# Antibody variants against a phosphopantetheine-binding protein

The target is the phosphopantetheine-binding protein of Alcaligenes xylosoxydans xylosoxydans: MITRDTVISAILEANAAPATQEIRDDISLADQGIDSLSLFNILLILEEREGIKIPDEDLDQLISVQSIVQYLNSR

The starting antibody Fv, numbered sequentially along each chain: VH: EVKLEESGGGLVQPGRSMKLSCVASGFTFSKSAMNWVRQSPEKGLEWIAQIYSFRNNGETYYSDSVKGRFTISRDDSKSSVYLQMKNLRSEDMGIYYCTWGIRYLENWGQGTSVTVSS VL: DVVMTQTPLSLPVSLGDQASISCRSSQSVLYGYGQNLLHWYLQKPGQSPKLLIHRASNRASGVPDRFSGSGSGTDFTLKISRVEAEDLGVYFCSQSIKDSLTFGGGTKLELK

Predicted complex (target, then binder):
Amino acid sequence: MITRDTVISAILEANAAPATQEIRDDISLADQGIDSLSLFNILLILEEREGIKIPDEDLDQLISVQSIVQYLNSR
Amino acid sequence: EVKLEESGGGLVQPGRSMKLSCVASGFTFSKSAMNWVRQSPEKGLEWIAQIYSFRNNGETYYSDSVKGRFTISRDDSKSSVYLQMKNLRSEDMGIYYCTWGIRYLENWGQGTSVTVSS
Amino acid sequence: DVVMTQTPLSLPVSLGDQASISCRSSQSVLYGYGQNLLHWYLQKPGQSPKLLIHRASNRASGVPDRFSGSGSGTDFTLKISRVEAEDLGVYFCSQSIKDSLTFGGGTKLELK
Repeated sequence: MITRDTVISAILEANAAPATQEIRDDISLADQGIDSLSLFNILLILEEREGIKIPDEDLDQLISVQSIVQYLNSR
Repeated sequence: EVKLEESGGGLVQPGRSMKLSCVASGFTFSKSAMNWVRQSPEKGLEWIAQIYSFRNNGETYYSDSVKGRFTISRDDSKSSVYLQMKNLRSEDMGIYYCTWGIRYLENWGQGTSVTVSS
Repeated sequence: DVVMTQTPLSLPVSLGDQASISCRSSQSVLYGYGQNLLHWYLQKPGQSPKLLIHRASNRASGVPDRFSGSGSGTDFTLKISRVEAEDLGVYFCSQSIKDSLTFGGGTKLELK
């Protein structure tokens, strides 16, 4: 089961947010200062760590920690 | 540190079958996606098949050139990935590499040679 | 399938030269925004391919900084600022935007 901590670890690995920033799960990553370049890097890191592929056509629904966790666990 | 060791190649007649194996170490195999890639003088590098981790139910994908004839499988308890090749043709001849990765192939084995000849 | 075209097919150099290799894809390899799924591999004589650059410009672990990648969308370049003997071999580009991974035909970097 994928948790929020898995996504947070990928955010930190991508250097997309400082370690001191509190990331809320229910707010878009863009509204929390994580730009599109960083978001897609985070998703690619998650792919490699979890051994799954996130197709281009699914990217539009992956906007927050919550949506990413729900998506990865539905697979 | 990461090691991928292929085996099972050799000489085979057209129409016959062969099974390749690859044993992996140095990473969390059960969370990995694994591939087979072949290399021949005529076609260069050609991706053959991919198998995802158990988190994606071990889904498999194949190139059109082998679909229906080749089967990729894995055994996580042995850190191994396999390629069952049926109804081999001369165009299947080449060096077969086991590789780790989804978008880019981070590690490659040394390859095992498959010769298809009468 | 996404067709990958490399130029030149052979690149004769002297040690210390700058070298430049081009890769063009038949479709964009852009993943979402800013992430180009274009990768470079080096195959030295008698060896298997090894990852050199991933996602257009990111050097793999242990790859010297004389290697650099650039480009976006469909046009990509690998540069070697000062060729060393260990850099000789065949360079392949690859894309992974679609389900099928495809490779370029290779560029042989060789001594004059």

All structures and binding outcomes here are computed predictions, with no affinity measurements behind them.

## 1. Heavy-chain S32A and R55N

In the starting template, heavy-chain S32 grazes target G51, while heavy-chain R55 rests against target I2 and E50 and forms a salt bridge with E50. The replacements are predicted to boost binding, and this mutant becomes the template.

Heavy-chain A32 stays peripheral. N55 keeps the I2 contact and hydrogen-bonds to E50, which now forms a salt bridge with heavy-chain K31. The shorter, neutral amide may let that lysine take over the charge pairing, though neither replacement is tested alone.

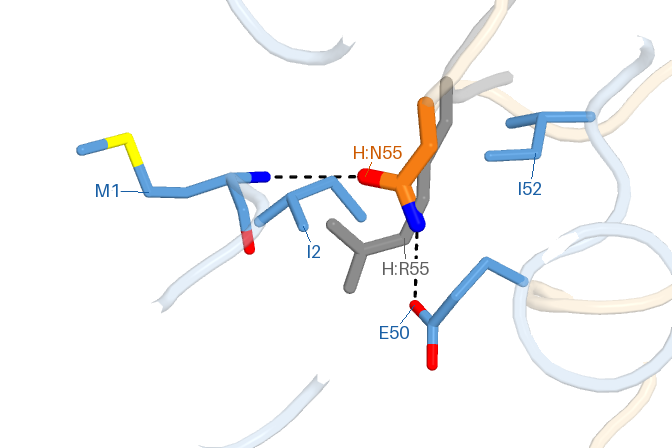
Heavy-chain R55N, with the old side chain gray, the new one orange, and target M1, I2, E50 and I52 blue. Throughout, dashed lines are the polar contacts of just the one model drawn; some don't hold up in repeat predictions, and the text doesn't count them.

## 2. Heavy-chain Y104F and light-chain Y33R

Heavy-chain Y104 lies against target E48, and light-chain Y33 covers the helical target residues S36, L37 and F40. Predicted affinity falls, so the template stays.

Heavy-chain F104 only brushes E48, and light-chain R33 only brushes F40. A charged side chain probably suits the largely hydrophobic patch poorly, but either loss of packing could contribute.

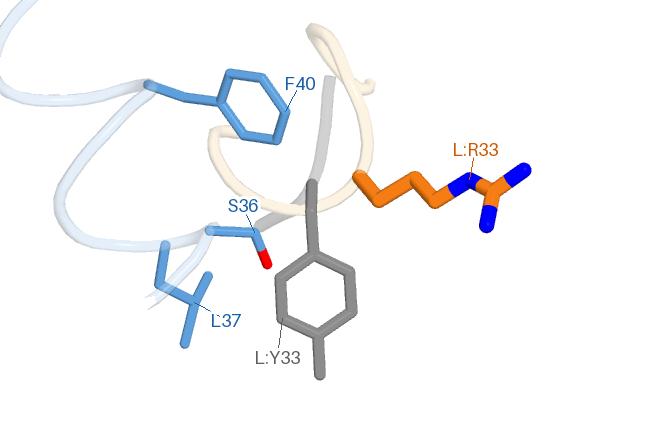
Light-chain Y33R beside target S36, L37 and F40.

## 3. Heavy-chain S53T and light-chain Y33R

Heavy-chain S53 hydrogen-bonds to the target backbone at E50 and G51, while light-chain Y33 sits on target S36, L37 and F40. The calculation disfavors this mutant, and it is set aside.

Heavy-chain T53 bonds only to G51, and heavy-chain N55 loses its bond to E50. Light-chain R33 again gives up the tyrosine's packing. The repeat casts suspicion on arginine without clearing threonine.

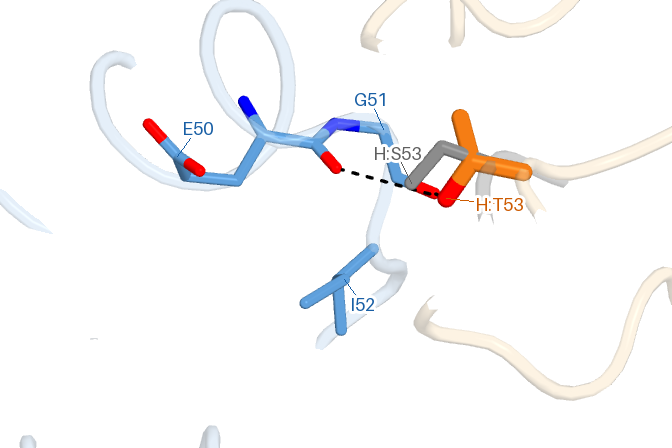
Heavy-chain S53T with target E50, G51 and I52.

## 4. Heavy-chain I102Y and light-chain G32F

Heavy-chain I102, in CDR-H3, nestles against target E47, E48, G51, I52 and K53, where a helix runs into a loop. Light-chain G32 grazes target F40 and L59. The predicted effect is strongly negative, and the template is kept.

The mutant has no reliably modelled placement, so its contacts cannot be read. Either new ring might be too bulky for its site.

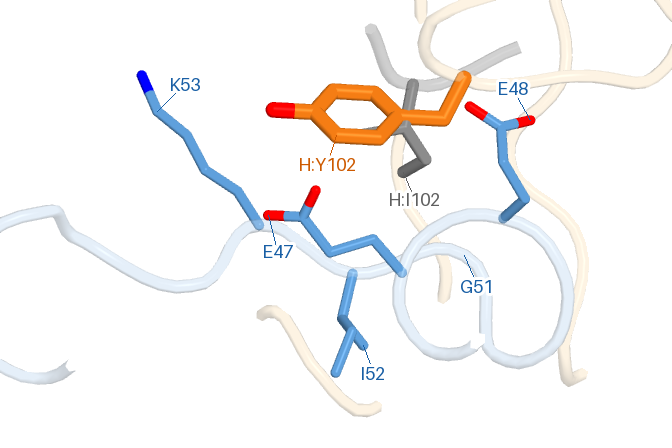
Heavy-chain I102Y with target E47, E48, G51, I52 and K53.

## 5. Light-chain Y31L and K98D

Light-chain Y31 leans on target L44 and L59 and hydrogen-bonds to the I54 backbone. Light-chain K98 bonds through its own backbone to target K53. Predicted affinity falls sharply, and neither replacement is retained.

The antibody shifts on the target. Light-chain L31 keeps only L44, D98 makes no lasting contact, and heavy-chain R103 loses packing against target E47 and K53. Leucine lacks tyrosine's reach and hydroxyl, a plausible cause, although the charge reversal may also matter.

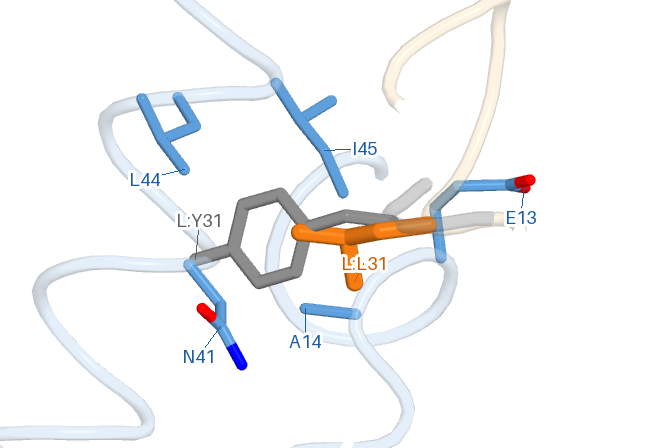
Light-chain Y31L, with the old binder laid onto the new pose and target N41, L44 and I45 among the residues drawn.

## 6. Heavy-chain I102V and light-chain Y33F

Heavy-chain I102 touches target E47, E48 and G51 through K53, and light-chain Y33 touches target S36, L37 and F40. The calculation favors the pair, which joins heavy-chain S32A and R55N in the template.

Heavy-chain V102 keeps E47, E48 and G51, including its backbone bond to E48, but releases I52 and K53. Heavy-chain Y52 now contacts target I52. Light-chain F33 preserves the ring's packing, so the hydroxyl appears dispensable. An easier fit for valine or a more hydrophobic ring could explain the gain.

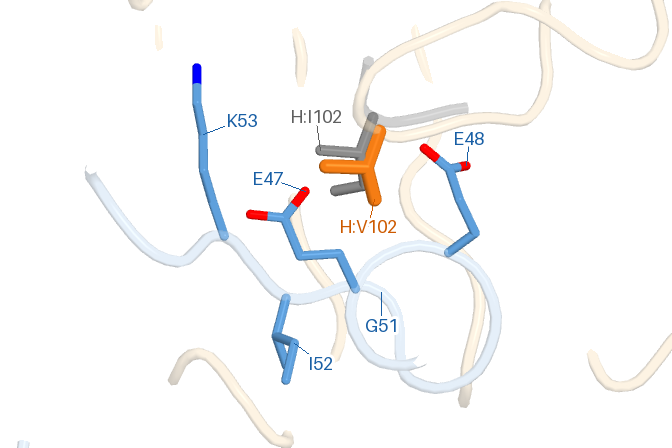
Heavy-chain I102V beside target E47, E48, G51, I52 and K53.

## 7. Heavy-chain A33H and R103K

Heavy-chain A33 sits against target G51. Heavy-chain R103 lies along target L44, E47 and K53, forms a salt bridge with E47, and hydrogen-bonds to the I54 backbone. The replacements are predicted to be severely damaging, leaving the template unchanged.

No dependable bound structure emerges. Lysine keeps the charge but may miss arginine's hydrogen-bonding geometry, and histidine may crowd G51. Both explanations are conjecture.

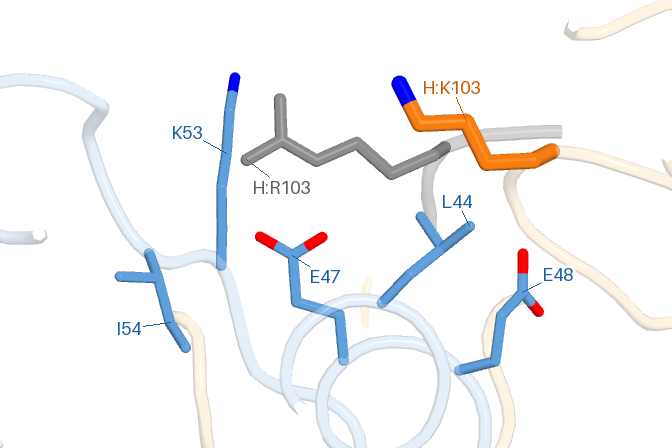
Heavy-chain R103K with target L44, E47, E48, K53 and I54.

## 8. Heavy-chain S53T and light-chain Y31M

Heavy-chain S53 bonds to the backbone of target E50 and G51. Light-chain Y31 contacts target L44, D56 and L59 and bonds to the I54 backbone. This mutant is predicted to diminish binding greatly and is dropped.

Heavy-chain T53 preserves serine's contacts this time, though nearby N55 loses hold of target M1, I2 and E50. Light-chain M31 touches only target F40. As with leucine, losing the tyrosine's ring and hydrogen bond is a likely cost, but threonine may add to it.

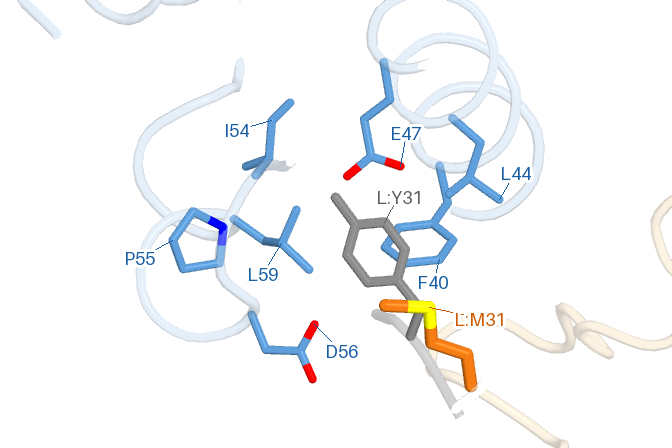
Light-chain Y31M with target F40, L44, I54, D56 and L59.

## 9. Heavy-chain N56I and light-chain G32H

Heavy-chain N56 touches target I52 and hydrogen-bonds to R75 and the K53 backbone. The backbone of light-chain G32 bonds to target D56. The predicted effect is negative, and the template stands.

Heavy-chain I56 rests against I52 and R75, and light-chain H32 against target F40 and L59, but the original hydrogen bonds disappear. The added packing apparently fails to repay those polar losses.

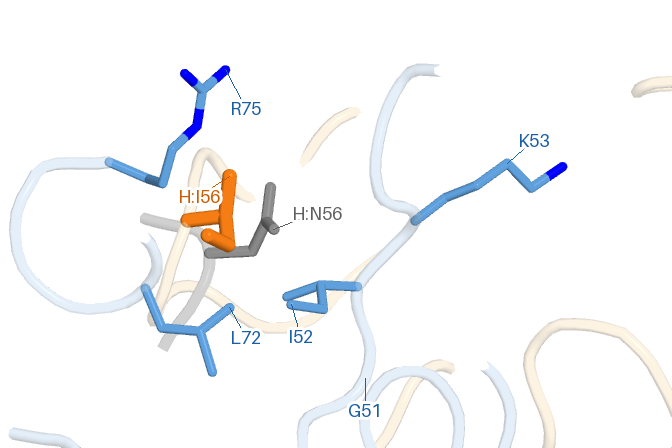
Heavy-chain N56I near target I52, K53, L72 and R75.

## 10. Heavy-chain R103D and light-chain G32P

Heavy-chain R103 pairs with target E47 but also sits near the like charge of target K53. Light-chain G32 makes its backbone bond to target D56. The calculation strongly disfavors the mutant, so neither replacement carries forward.

Heavy-chain D103 gains a salt bridge to K53 but faces acidic target E47 and E48, whose repulsion probably outweighs it. Proline, which has no backbone NH, loses the D56 bond, and neighboring light-chain Y31 loses its bond to target I54.

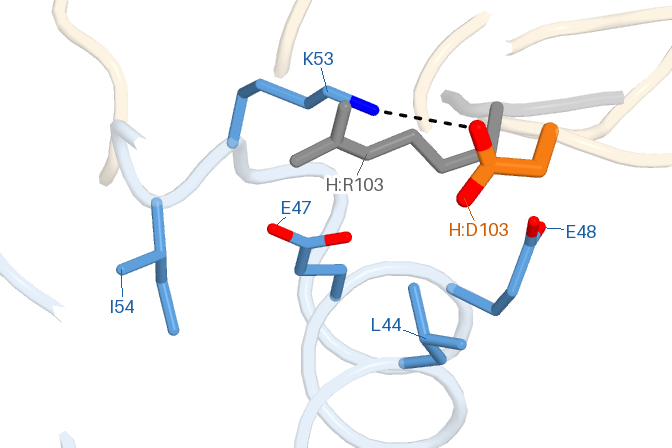
Heavy-chain R103D among target L44, E47, E48, K53 and I54.

## 11. Heavy-chain Y104R and light-chain F33M

Heavy-chain Y104 rests on target E48, and light-chain F33 spans target S36, L37 and F40. The pair is predicted to be tolerated, with binding about unchanged, and the template remains as it is.

Heavy-chain R104 keeps the E48 packing and bonds to it through its own backbone. Light-chain M33 retains only F40. Both replacements may be nearly neutral, or a gain at one may offset a loss at the other.

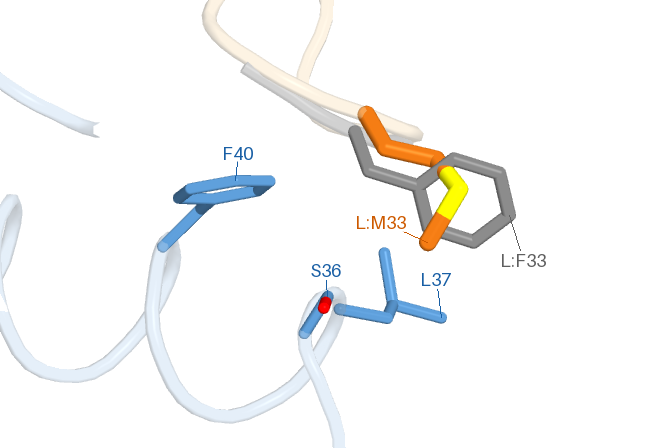
Light-chain F33M beside target S36, L37 and F40.

## 12. Heavy-chain G101D and Y104D

Heavy-chain G101 skims target E48, while Y104 of the same loop lies against it. Predicted affinity falls steeply, and the template is retained.

Neither aspartate holds a stable target contact, and heavy-chain N55 and N56 lose bonds to the target backbone. Added negative charge near E48 is the likely problem, though the loop may also need glycine's flexibility.

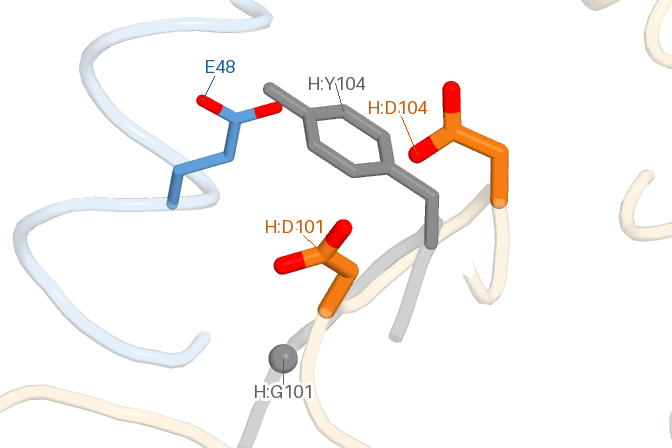
Heavy-chain Y104D and G101D with target E48.

## 13. Heavy-chain S53F and G101E

Heavy-chain S53 hydrogen-bonds to the backbone of target E50 and G51, and heavy-chain G101 lightly touches target E48. The replacements are predicted to be highly damaging and are discarded.

Heavy-chain F53 lies against target R49, E50 and G51 without serine's hydrogen bonds, and heavy-chain K31 loses its grip on E50 and G51. The ring seems to disrupt a close polar fit, while heavy-chain E101 brings a potentially repulsive charge near E48.

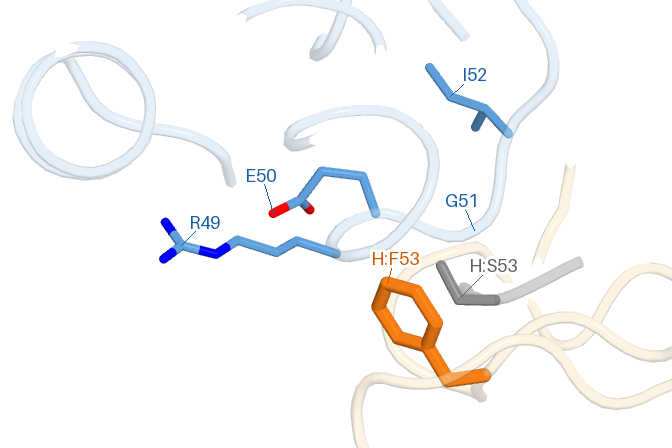
Heavy-chain S53F with target R49, E50, G51 and I52.

## 14. Heavy-chain R103N and light-chain F33L

Heavy-chain R103 links target E47 to the I54 backbone while lying along L44 and K53. Light-chain F33 covers target S36, L37 and F40. The predicted effect is large and negative, so the template holds.

Heavy-chain N103 hydrogen-bonds to target E47, E48 and K53 but loses the salt bridge, packing and I54 bond. Light-chain D99 also loses its salt bridge to K53. Light-chain L33 keeps only F40, as methionine does in a tolerated mutant, which points toward the loss of arginine as the larger cost.

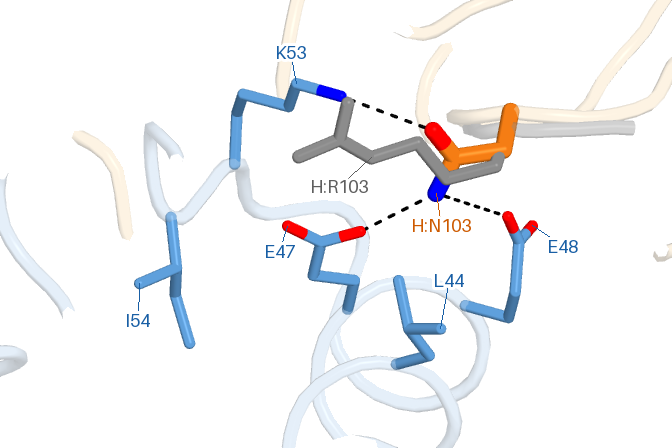
Heavy-chain R103N beside target L44, E47, E48, K53 and I54.

## 15. Heavy-chain A33Q and V102D

Heavy-chain A33 and V102 both touch target G51, and V102 also meets target E47 and E48. The mutant is predicted to diminish binding severely and is not adopted.

Its placement is too uncertain for contacts to explain the result. Aspartate would put negative charge beside the glutamates, and glutamine may not fit where alanine does.

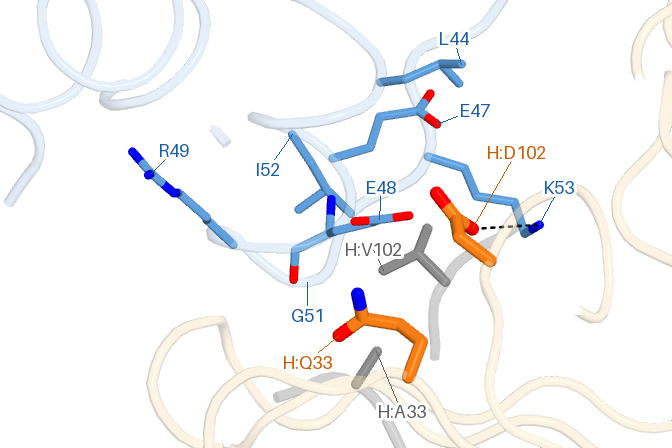
Heavy-chain V102D and A33Q with target E47, E48, G51 and their neighbors.

## The resulting design and what the target wants

The best design is mutant 6, carrying heavy-chain S32A, R55N and I102V with light-chain Y33F. The calculation favors it strongly over the start.

Its sequence: VH: EVKLEESGGGLVQPGRSMKLSCVASGFTFSKAAMNWVRQSPEKGLEWIAQIYSFNNNGETYYSDSVKGRFTISRDDSKSSVYLQMKNLRSEDMGIYYCTWGVRYLENWGQGTSVTVSS VL: DVVMTQTPLSLPVSLGDQASISCRSSQSVLYGFGQNLLHWYLQKPGQSPKLLIHRASNRASGVPDRFSGSGSGTDFTLKISRVEAEDLGVYFCSQSIKDSLTFGGGTKLELK

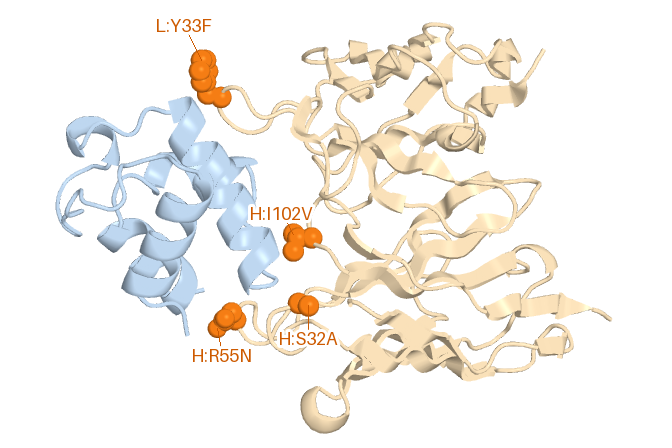
The whole final complex, with the target pale blue, the binder pale orange, and side chains that differ from the start as orange spheres.

The predictions favor a binder that combines hydrogen bonds to the target backbone from E50 to I54 with hydrophobic cover over L37, F40 and L44. Because every mutant pairs replacements, preferences at single positions remain inferences.

At the center, they favor arginine at heavy-chain 103, reaching target E47 and the I54 backbone, and tyrosine at light-chain 31, bonding to that same backbone while covering L44 and L59. Around target G51, they favor compact heavy-chain residues: alanine at 33, serine at 53 and valine at 102. Heavy-chain K31, N55 and N56 supply polar partners for target E50 and R75, and light-chain D99 pairs with target K53. Light-chain 33 is best served by a hydrophobic side chain on target F40, with phenylalanine retained and methionine apparently tolerated.

The predictions disfavor acidic residues at heavy-chain 101 through 104, near target E47 and E48, as well as bulky residues around target G51 and arginine at light-chain 33. Every mutant that replaces heavy-chain R103, light-chain Y31 or light-chain G32 is also disfavored, even when the newcomer makes contacts of its own.